The binder covers a surface of a Rhodobacterales rhodanese domain-containing protein formed by two helical stretches and their adjoining loops, where aromatic and aliphatic side chains lie beside charged ones. All structures and binding outcomes described here come from computation, not from experiment.

Target sequence: MTFTRRHIMALLAAVPFQSLATQSTAQSSDIWSATDSYAALSKGDIRMLDIRTPPEWAETGVAKGAWPVNLHDRSFGKRLFAAQELAQGRPVALICATGGRTGGVLGYLRQSAFAGFIDVSEGMMGSPAGPGWLKLGLPIVPAAEALAALPDVLRA

Starting minibinder, 66 residues: EEEEEELNELERYFKFFYFLFKEYLEELEEDNEDLDEEEIAEVAEDYFTYMEEFMESVLKKKKKKQ

Predicted starting complex, target first:
């Protein structure tokens, strides 16, 4: 039985956690309010993706200045990183309806050691983090207008 | 040295795309009846075509920028 080497590796893998402080700092910097996100977006300091579905975009409109990129499209990952390139070093914020989808995506990004993304956890419709883009009266555009403005590299 | 860095970067992208694929498959099954093995294989093949194209692009950019 080669348990000695596996036990040593298990003990090393069980060593907790210096990253607690690092995670706290990163978490604090990558979750923004809808109000702060719009202010930065309108100044050109960040870019934003609306990762909801086409029916959701049609129903509410899209956050003004955001790029509609459906999370459930098979090309989502390719388009996400293309958006980051278009951002040219600026953070890319993600918004969905109630923060569930963006929380998941940001989790995947953190687990894969990617940085430079923001979770607008209030969403369009509100969440425990706050009332959301729509209730705050932040600007929207019709879905057709947002889709027409979508850069070619971000299209499906 | 540089090949190891490229491999690690590709592994990070692959890990993220794998998480996205699981999300994509779960959503597809919520909207439809359960997919059989052949249907899942077709979905996976189509999905990872986009991943392969992206990964080739990442390698190309690193070679040109050195």
């Amino acid at each position: 039985m080669t348990f000695t080497r596996r036990h040593i590796m298990a003990l090393l893998a069980a060593v907790p956690f210096q990253s607690l402080a690092t995670q706290s700092t990163a978490q604090s910097s990558d979750i923004w309010s809808a109000t702060d996100s719009y202010a930065a977006l309108s100044k050109g300091d960040i870019r934003m993706l609306d990762i909801r579905t086409p029916p959701e975009w049609a129903e509410t409109g899209v956050a003004k200045g955001a790029w509609p990129v459906n999370l459930h499209d098979r090309s989502f990952g390719k388009r996400l990183f293309a958006a980051q390139e278009l951002a040219q070093g600026r953070p890319v914020a993600l918004i969905c309806a109630t923060g569930g989808r963006t929380g998941g995506v940001l989790g995947y990004l953190r687990q894969s050691a990617f940085a430079g993304f923001i979770d607008v956890s209030e969403g369009m419709m509100g969440s425990p983090a706050g009332p959301g883009w729509l209730k705050l009266g932040l600007p929207i555009v019709p879905a057709a207008e947002a889709l027409a403005a979508l850069p070619d590299v971000l299209r499906a | 040295e540089e090949e190891e860095e490229e491999l690690n970067e590709l592994e990070r992208y692959f890990k993220f795309f794998y998480f996205l694929f699981k999300e994509y498959l779960e959503e597809l099954e919520e909207d439809n009846e359960d997919l059989d093995e052949e249907e899942i294989a077709e979905v996976a093949e189509d999905y990872f075509t986009y991943m392969e194209e992206f990964m080739e692009s990442v390698l190309k950019k690193k070679k040109k920028k050195q």

The binder's first helix lays Tyr13, Phe16, Phe19 and Leu20 across target Phe76, Leu80, Phe81, Val105, Tyr108, Leu109 and Phe114. Its second helix meets target Arg74, Lys78 and Glu85. Each mutant is built on and compared with the incumbent, the best design so far.

## Mutant 1: K15Y

K15Y is predicted to be tolerated. Binder Lys15 touches target Gln111 and hydrogen-bonds to its backbone, whereas tyrosine lies against target Val15 and Leu20 and hydrogen-bonds to Gln18. One set of contacts appears to offset the other, and the starting design remains the incumbent.

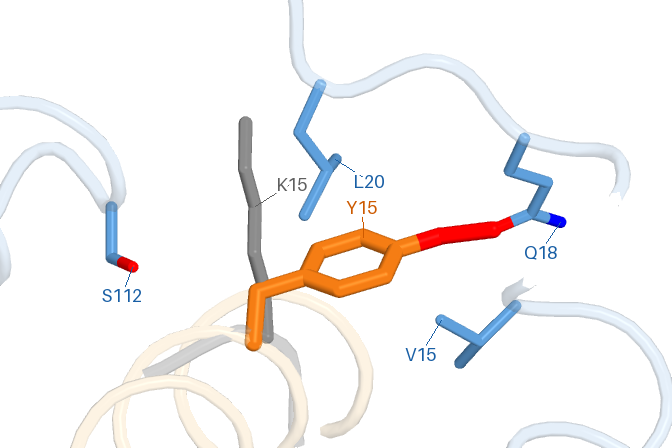
K15Y near target Val15, Gln18, Leu20 and Ser112, with the old binder laid onto the new pose (old side chain gray, new orange, target residues blue). Only one of the repeated predictions is pictured each time, with dashes for its possible hydrogen bonds; the text goes by what most predictions agree on, which may be fewer bonds.

## Mutant 2: R12W, F19S

With R12W and F19S, the binder is predicted to bind far worse. No reliable pose emerges. In the incumbent, Arg12 hydrogen-bonds to the backbone of target Ser112 and Ala113, and Phe19 covers target Tyr108 and Gln111. Tryptophan lacks arginine's multiple donors and serine is much smaller than phenylalanine, so either substitution could be responsible.

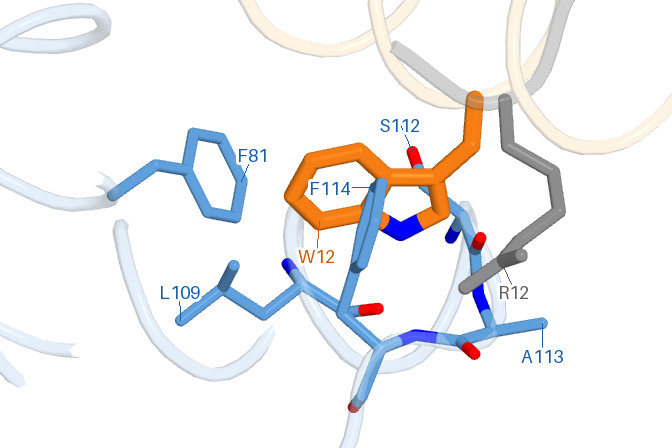
R12W laid onto the incumbent's pose, near target Phe81, Ser112, Ala113 and Phe114.

## Mutant 3: F19K

F19K leaves predicted binding essentially unchanged. Like phenylalanine, lysine rests on target Tyr108, and it adds a hydrogen bond to Gln111; binder Leu20 also reaches Tyr108. A long aliphatic stem can apparently stand in for the ring, but Phe19 stays.

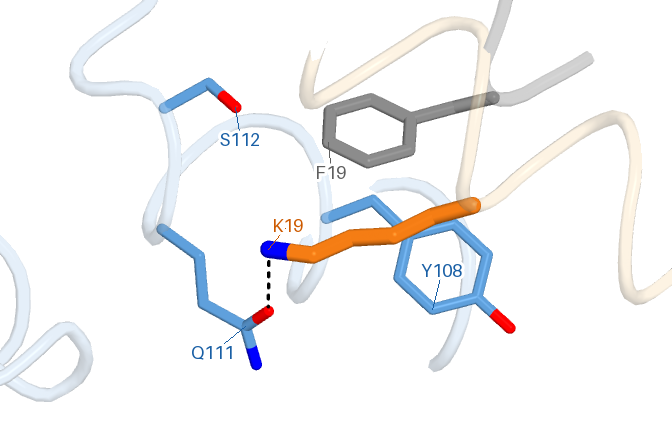
F19K with target Tyr108, Gln111 and Ser112.

## Mutant 4: R12A, F16Y

The pair R12A and F16Y is predicted to be severely damaging. The mutant cannot be placed with confidence. Alanine cannot supply Arg12's hydrogen bonds, and tyrosine adds a hydroxyl where binder Phe16 sits among target Leu80, Phe81, Val105, Tyr108 and Leu109. Both are plausible liabilities, and they are not separated here.

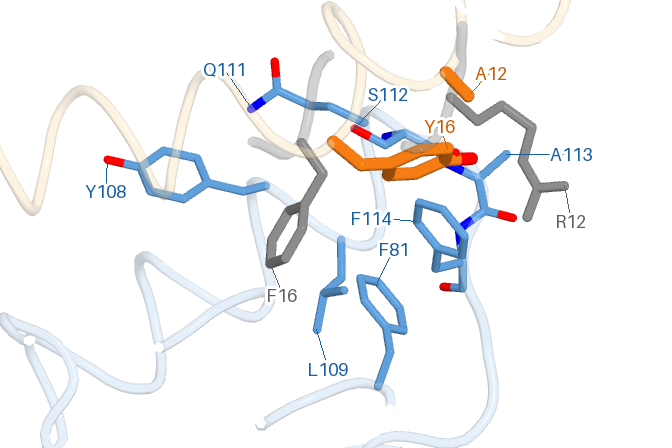
F16Y and R12A laid onto the incumbent's pose, near target Phe81, Tyr108, Leu109, Ser112 and Phe114.

## Mutant 5: Y13K, D46N

A mutant carrying Y13K and D46N is predicted to bind worse. Its pose is uncertain, so only the old contacts offer clues. Binder Tyr13 lies against target Phe81 and Phe114, and binder Asp46 forms a salt bridge with target Arg74. The substitutions remove the ring from the first contact and the negative charge from the second.

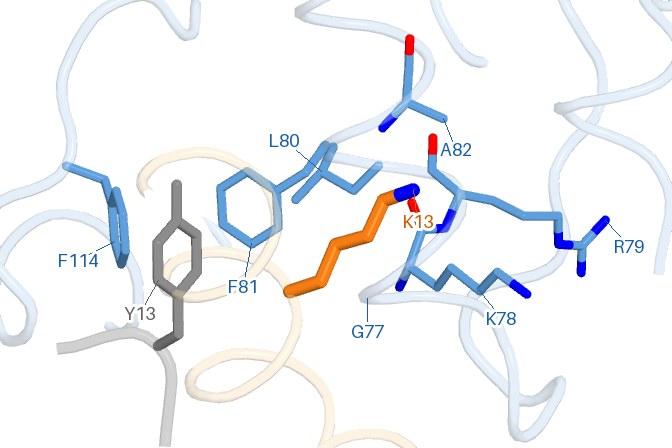
Y13K laid onto the incumbent's pose, near target Lys78, Leu80, Phe81 and Phe114.

## Mutant 6: Y50D

Y50D is predicted to be advantageous and becomes the incumbent. Binder Tyr50 hydrogen-bonds to target Arg74 and touches Ser75; aspartate instead forms a salt bridge with Arg74, suggesting that charge suits this spot better than bulk. Binder Phe17 and Glu52 gain contacts with target Lys78 and Phe3, respectively, while binder Glu53 loses its salt bridge to Lys78.

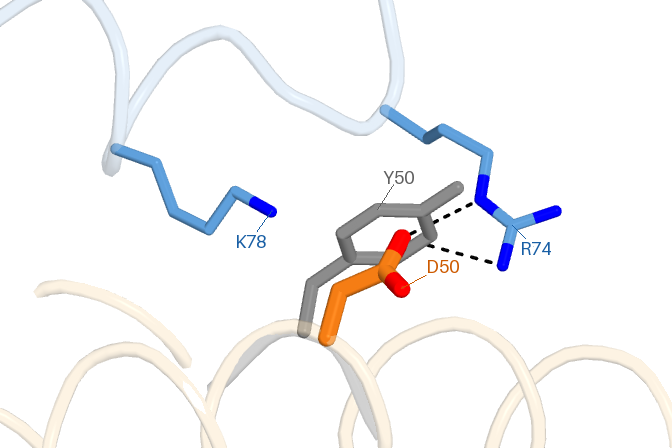
Y50D with target Arg74 and Lys78, the old binder laid onto the new pose.

## Mutant 7: Y13K, K15H, Y47F

Combining Y13K, K15H and Y47F is predicted to be highly damaging. No dependable pose results. Binder Tyr13 loses the ring that meets target Phe81 and Phe114, Lys15 beside target Gln111 is shortened, and Tyr47 on target Arg74 loses its hydroxyl. Y13K also appears in mutant 5, which raises suspicion without isolating it.

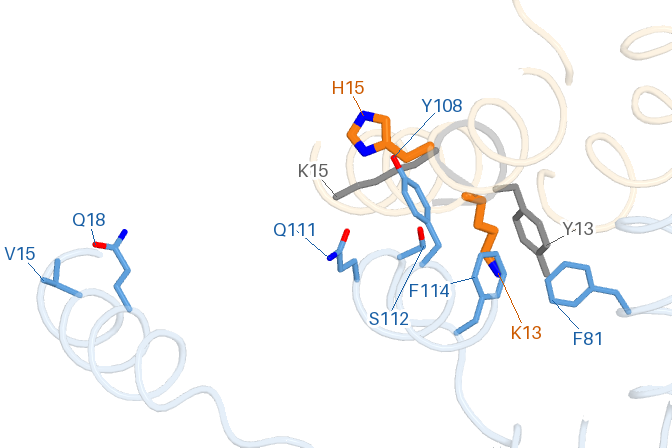
K15H and Y13K with target Phe81, Tyr108, Gln111 and Phe114.

## Mutant 8: Y13K, L28V

Y13K with L28V is predicted to bind worse. Lys13 keeps the contact with target Phe114 but not Phe81, and binder Arg12 loses its hydrogen bond to target Ala113. New contacts, including a restored salt bridge from binder Asp46 to target Arg74, do not appear to compensate. Neither leucine nor valine at binder position 28 steadily touches the target, making Y13K the likelier cause.

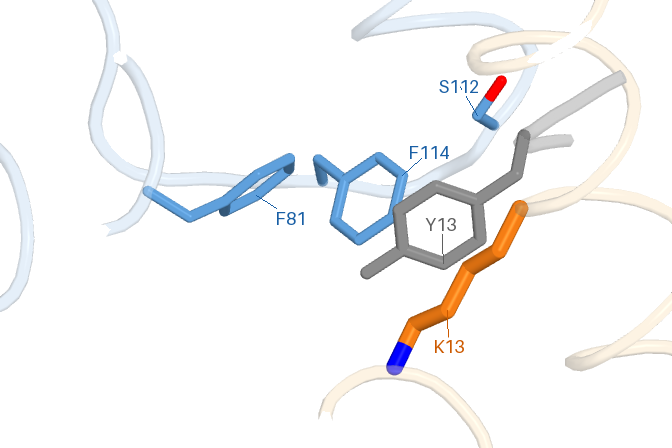
Y13K with target Phe81, Ser112 and Phe114.

## Mutant 9: D46N

On its own, D46N is predicted to be tolerated, and the incumbent stands. Binder Asp46 now hydrogen-bonds to target Arg74 through its backbone, while asparagine only grazes that residue. With binder Asp50 supplying a salt bridge, the charge at position 46 seems dispensable.

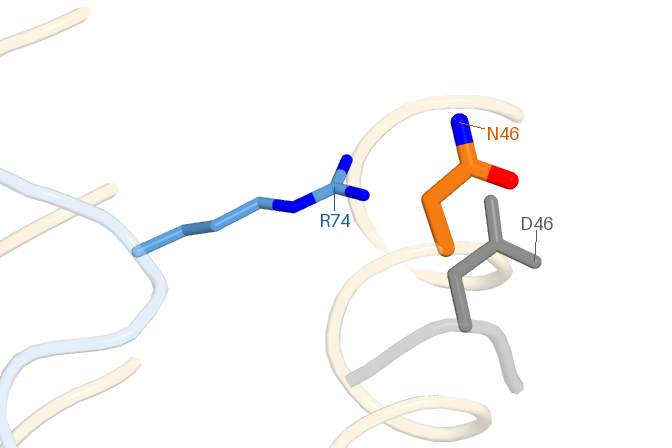
D46N beside target Arg74.

## Mutant 10: F19Y, E23V, E27R

The mutant with F19Y, E23V and E27R is predicted to bind better, and all three are carried forward. Binder Tyr19 keeps phenylalanine's contact with target Tyr108, extends to Gly104 and Val105, and hydrogen-bonds to the Val105 backbone. Val23 meets target Leu71, where glutamate has no steady partner in the preceding design. Arg27 adds a hydrogen bond to its predecessor's contact with target His72. Each is chemically reasonable, but none can be credited alone.

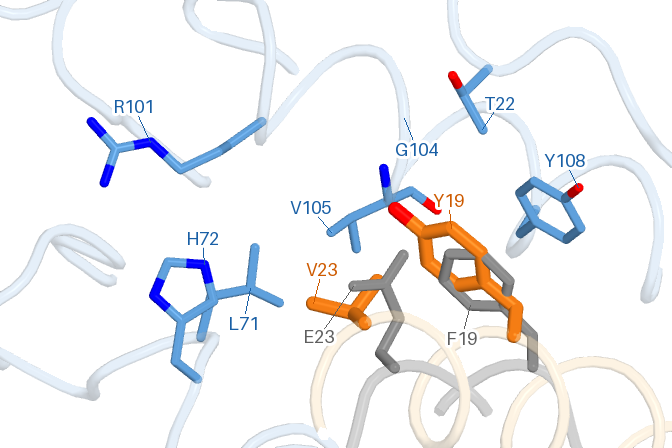
F19Y and E23V with target Leu71, His72, Gly104, Val105 and Tyr108.

## Mutant 11: Y13K

Y13K alone is predicted to be damaging. Lysine again reaches target Phe114 but misses Phe81, and binder Arg12 and Tyr19 lose hydrogen bonds to the backbone of target Ala113 and Val105, respectively. The tyrosine ring probably bridges the two phenylalanines and steadies the helix in a way that a flexible, charged chain cannot.

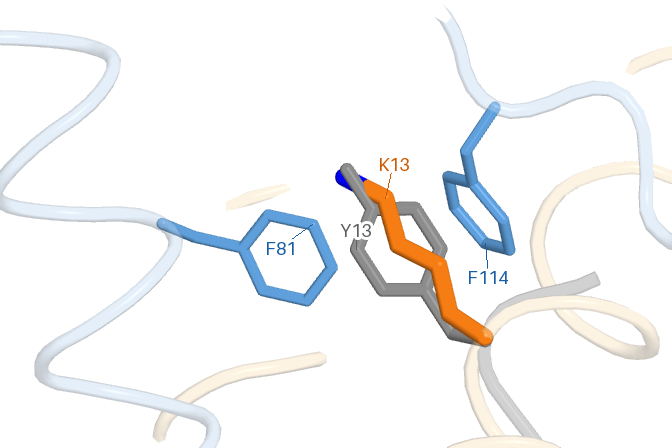
Y13K with target Phe81 and Phe114.

## Mutant 12: E9L, K15H

Together, E9L and K15H are predicted to be advantageous, giving a new incumbent. Binder Lys15 by now only brushes target Ser112; histidine hydrogen-bonds to it and lies against Tyr108 and Gln111, as suits a compact polar ring. Binder Arg12 also settles onto target Ala113. Position 9 makes no steady target contact before or after, so the contacts point to His15, although an indirect effect of Leu9 is possible.

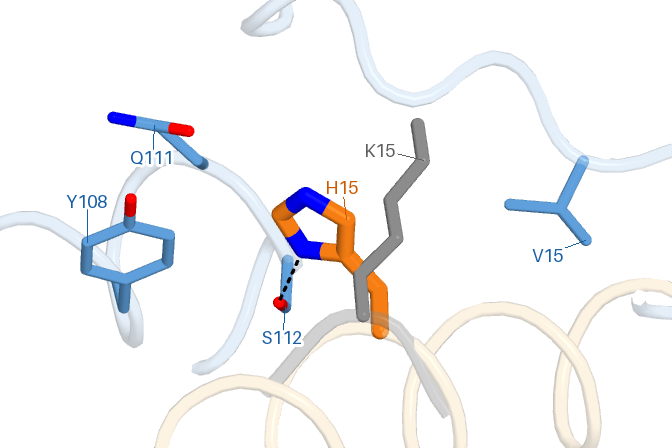
K15H with target Val15, Tyr108, Gln111 and Ser112.

## Mutant 13: E3T, F16G, Y19I

E3T, F16G and Y19I yield a mutant predicted to bind much worse. Glycine vacates the hydrophobic site filled by binder Phe16 and may weaken the helix. Ile19 retains only target Tyr108 among Tyr19's partners. The binder shifts, and its Arg12 loses the hydrogen bonds to target Ser112 and Ala113. Position 3 has no steady target contact, so the two lost rings are the probable cause.

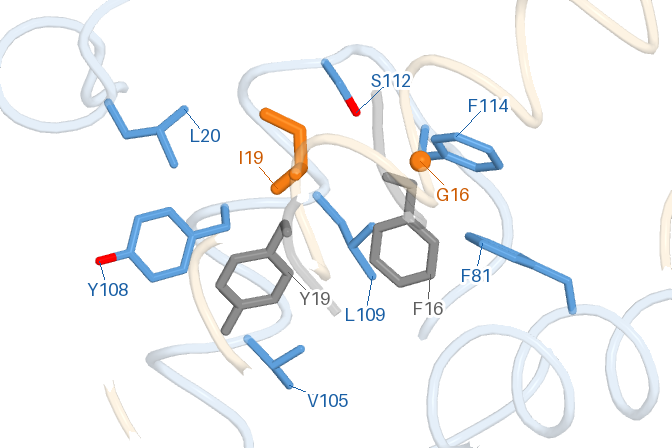
F16G and Y19I with target Phe81, Val105, Tyr108, Leu109 and Phe114.

## Mutant 14: Y13K, K61R

Pairing Y13K with K61R is predicted to be strongly damaging. Lys13 once more lacks the contact with target Phe81, and Arg61, despite its positive charge, does not keep binder Lys61's salt bridge to target Glu85. The pose moves, disturbing binder Arg12's bonds to the target backbone. Arginine's own share is unclear, since the movement could itself break the salt bridge.

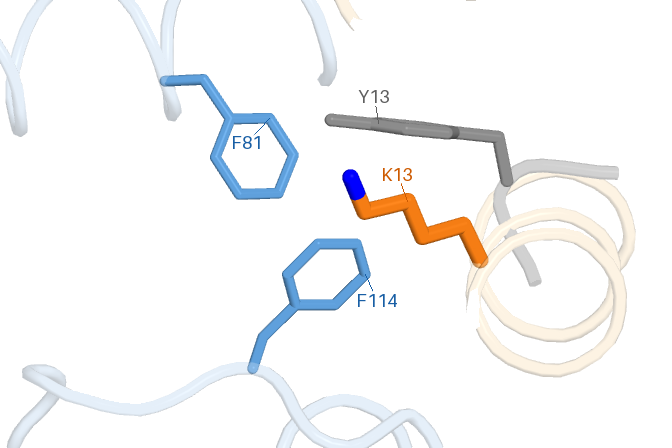
Y13K beside target Phe81 and Phe114.

## Mutant 15: F16Y, D46I, K61Q

The combination of F16Y, D46I and K61Q is predicted to bind far worse. Binder Tyr16 touches the same target residues as phenylalanine, but its hydroxyl may fit poorly in such nonpolar surroundings. Ile46 rests on target Arg74 without the former backbone hydrogen bond, and neutral Gln61 gives up the salt bridge to target Glu85. The pose shifts and binder Tyr19 loses its hydrogen bond to target Val105. No single cause can be assigned.

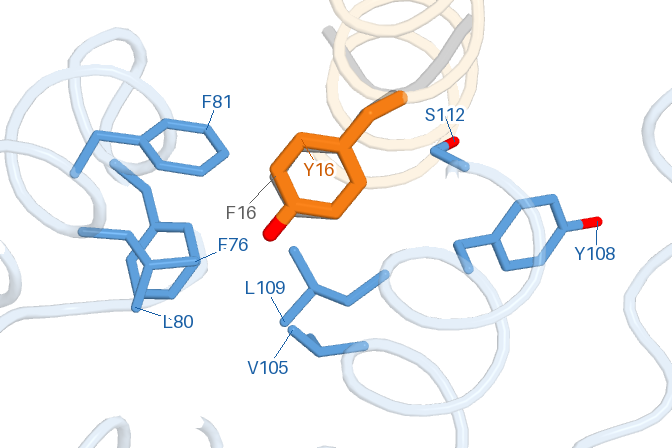
F16Y among target Leu80, Phe81, Val105, Tyr108 and Leu109.

## Mutant 16: Y13K, D31E

Y13K plus D31E is predicted to be very damaging. Binder Lys13 retains only target Phe114, and binder Arg12 loses its original hydrogen bonds to target Ser112 and Ala113. Neither acidic residue at position 31 steadily contacts the target. The pattern resembles Y13K alone, though the contacts do not clearly account for the larger penalty.

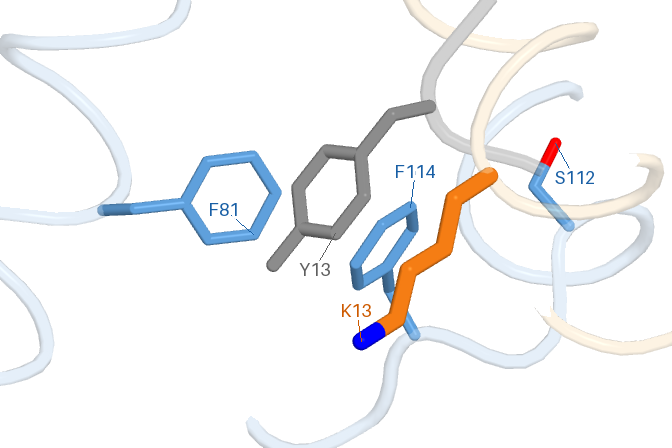
Y13K near target Phe81, Ser112 and Phe114.

## The resulting design

Mutant 12 is the best design overall, carrying E9L, K15H, F19Y, E23V, E27R and Y50D. It is predicted to bind far better than the starting design, and its interface is modelled with confidence.

Final sequence: EEEEEELNLLERYFHFFYYLFKVYLERLEEDNEDLDEEEIAEVAEDYFTDMEEFMESVLKKKKKKQ

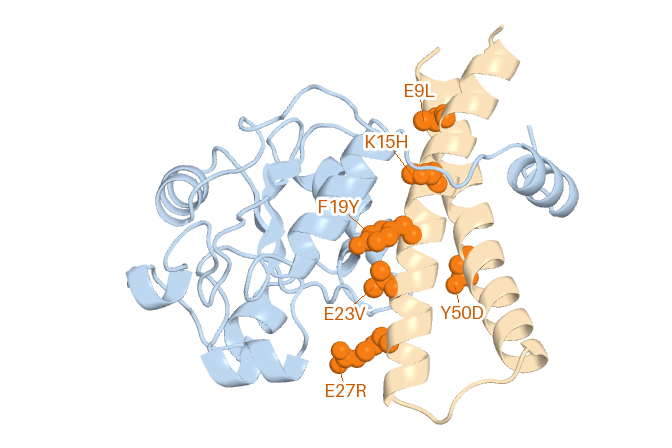
The whole final complex, with the target pale blue, the binder pale orange and side chains that differ from the start as orange spheres.

The predictions favor an aromatic center on the binder's first helix: Tyr13 spanning target Phe81 and Phe114, and Phe16 filling the site lined by target Leu80, Phe81, Val105, Tyr108 and Leu109. Around it, they favor hydrogen bonds from binder Arg12 to the backbone of target Ser112 and Ala113, and from His15 to Ser112. Binder Tyr19, Val23 and Arg27 are favored as a group, offering a hydroxyl-bearing ring to target Val105 and Tyr108, a small hydrophobe to Leu71 and a long polar chain to His72. On the second helix, the preferred design pairs opposite charges, binder Asp50 with target Arg74 and binder Lys61 with target Glu85, while position 46 tolerates a neutral amide.

The clearest substitution to avoid is lysine at binder position 13, which is predicted to be damaging alone and in every combination tried. Replacing Arg12, Phe16 or Lys61 also accompanies large predicted losses, although always alongside other substitutions, so the case for keeping them is less direct.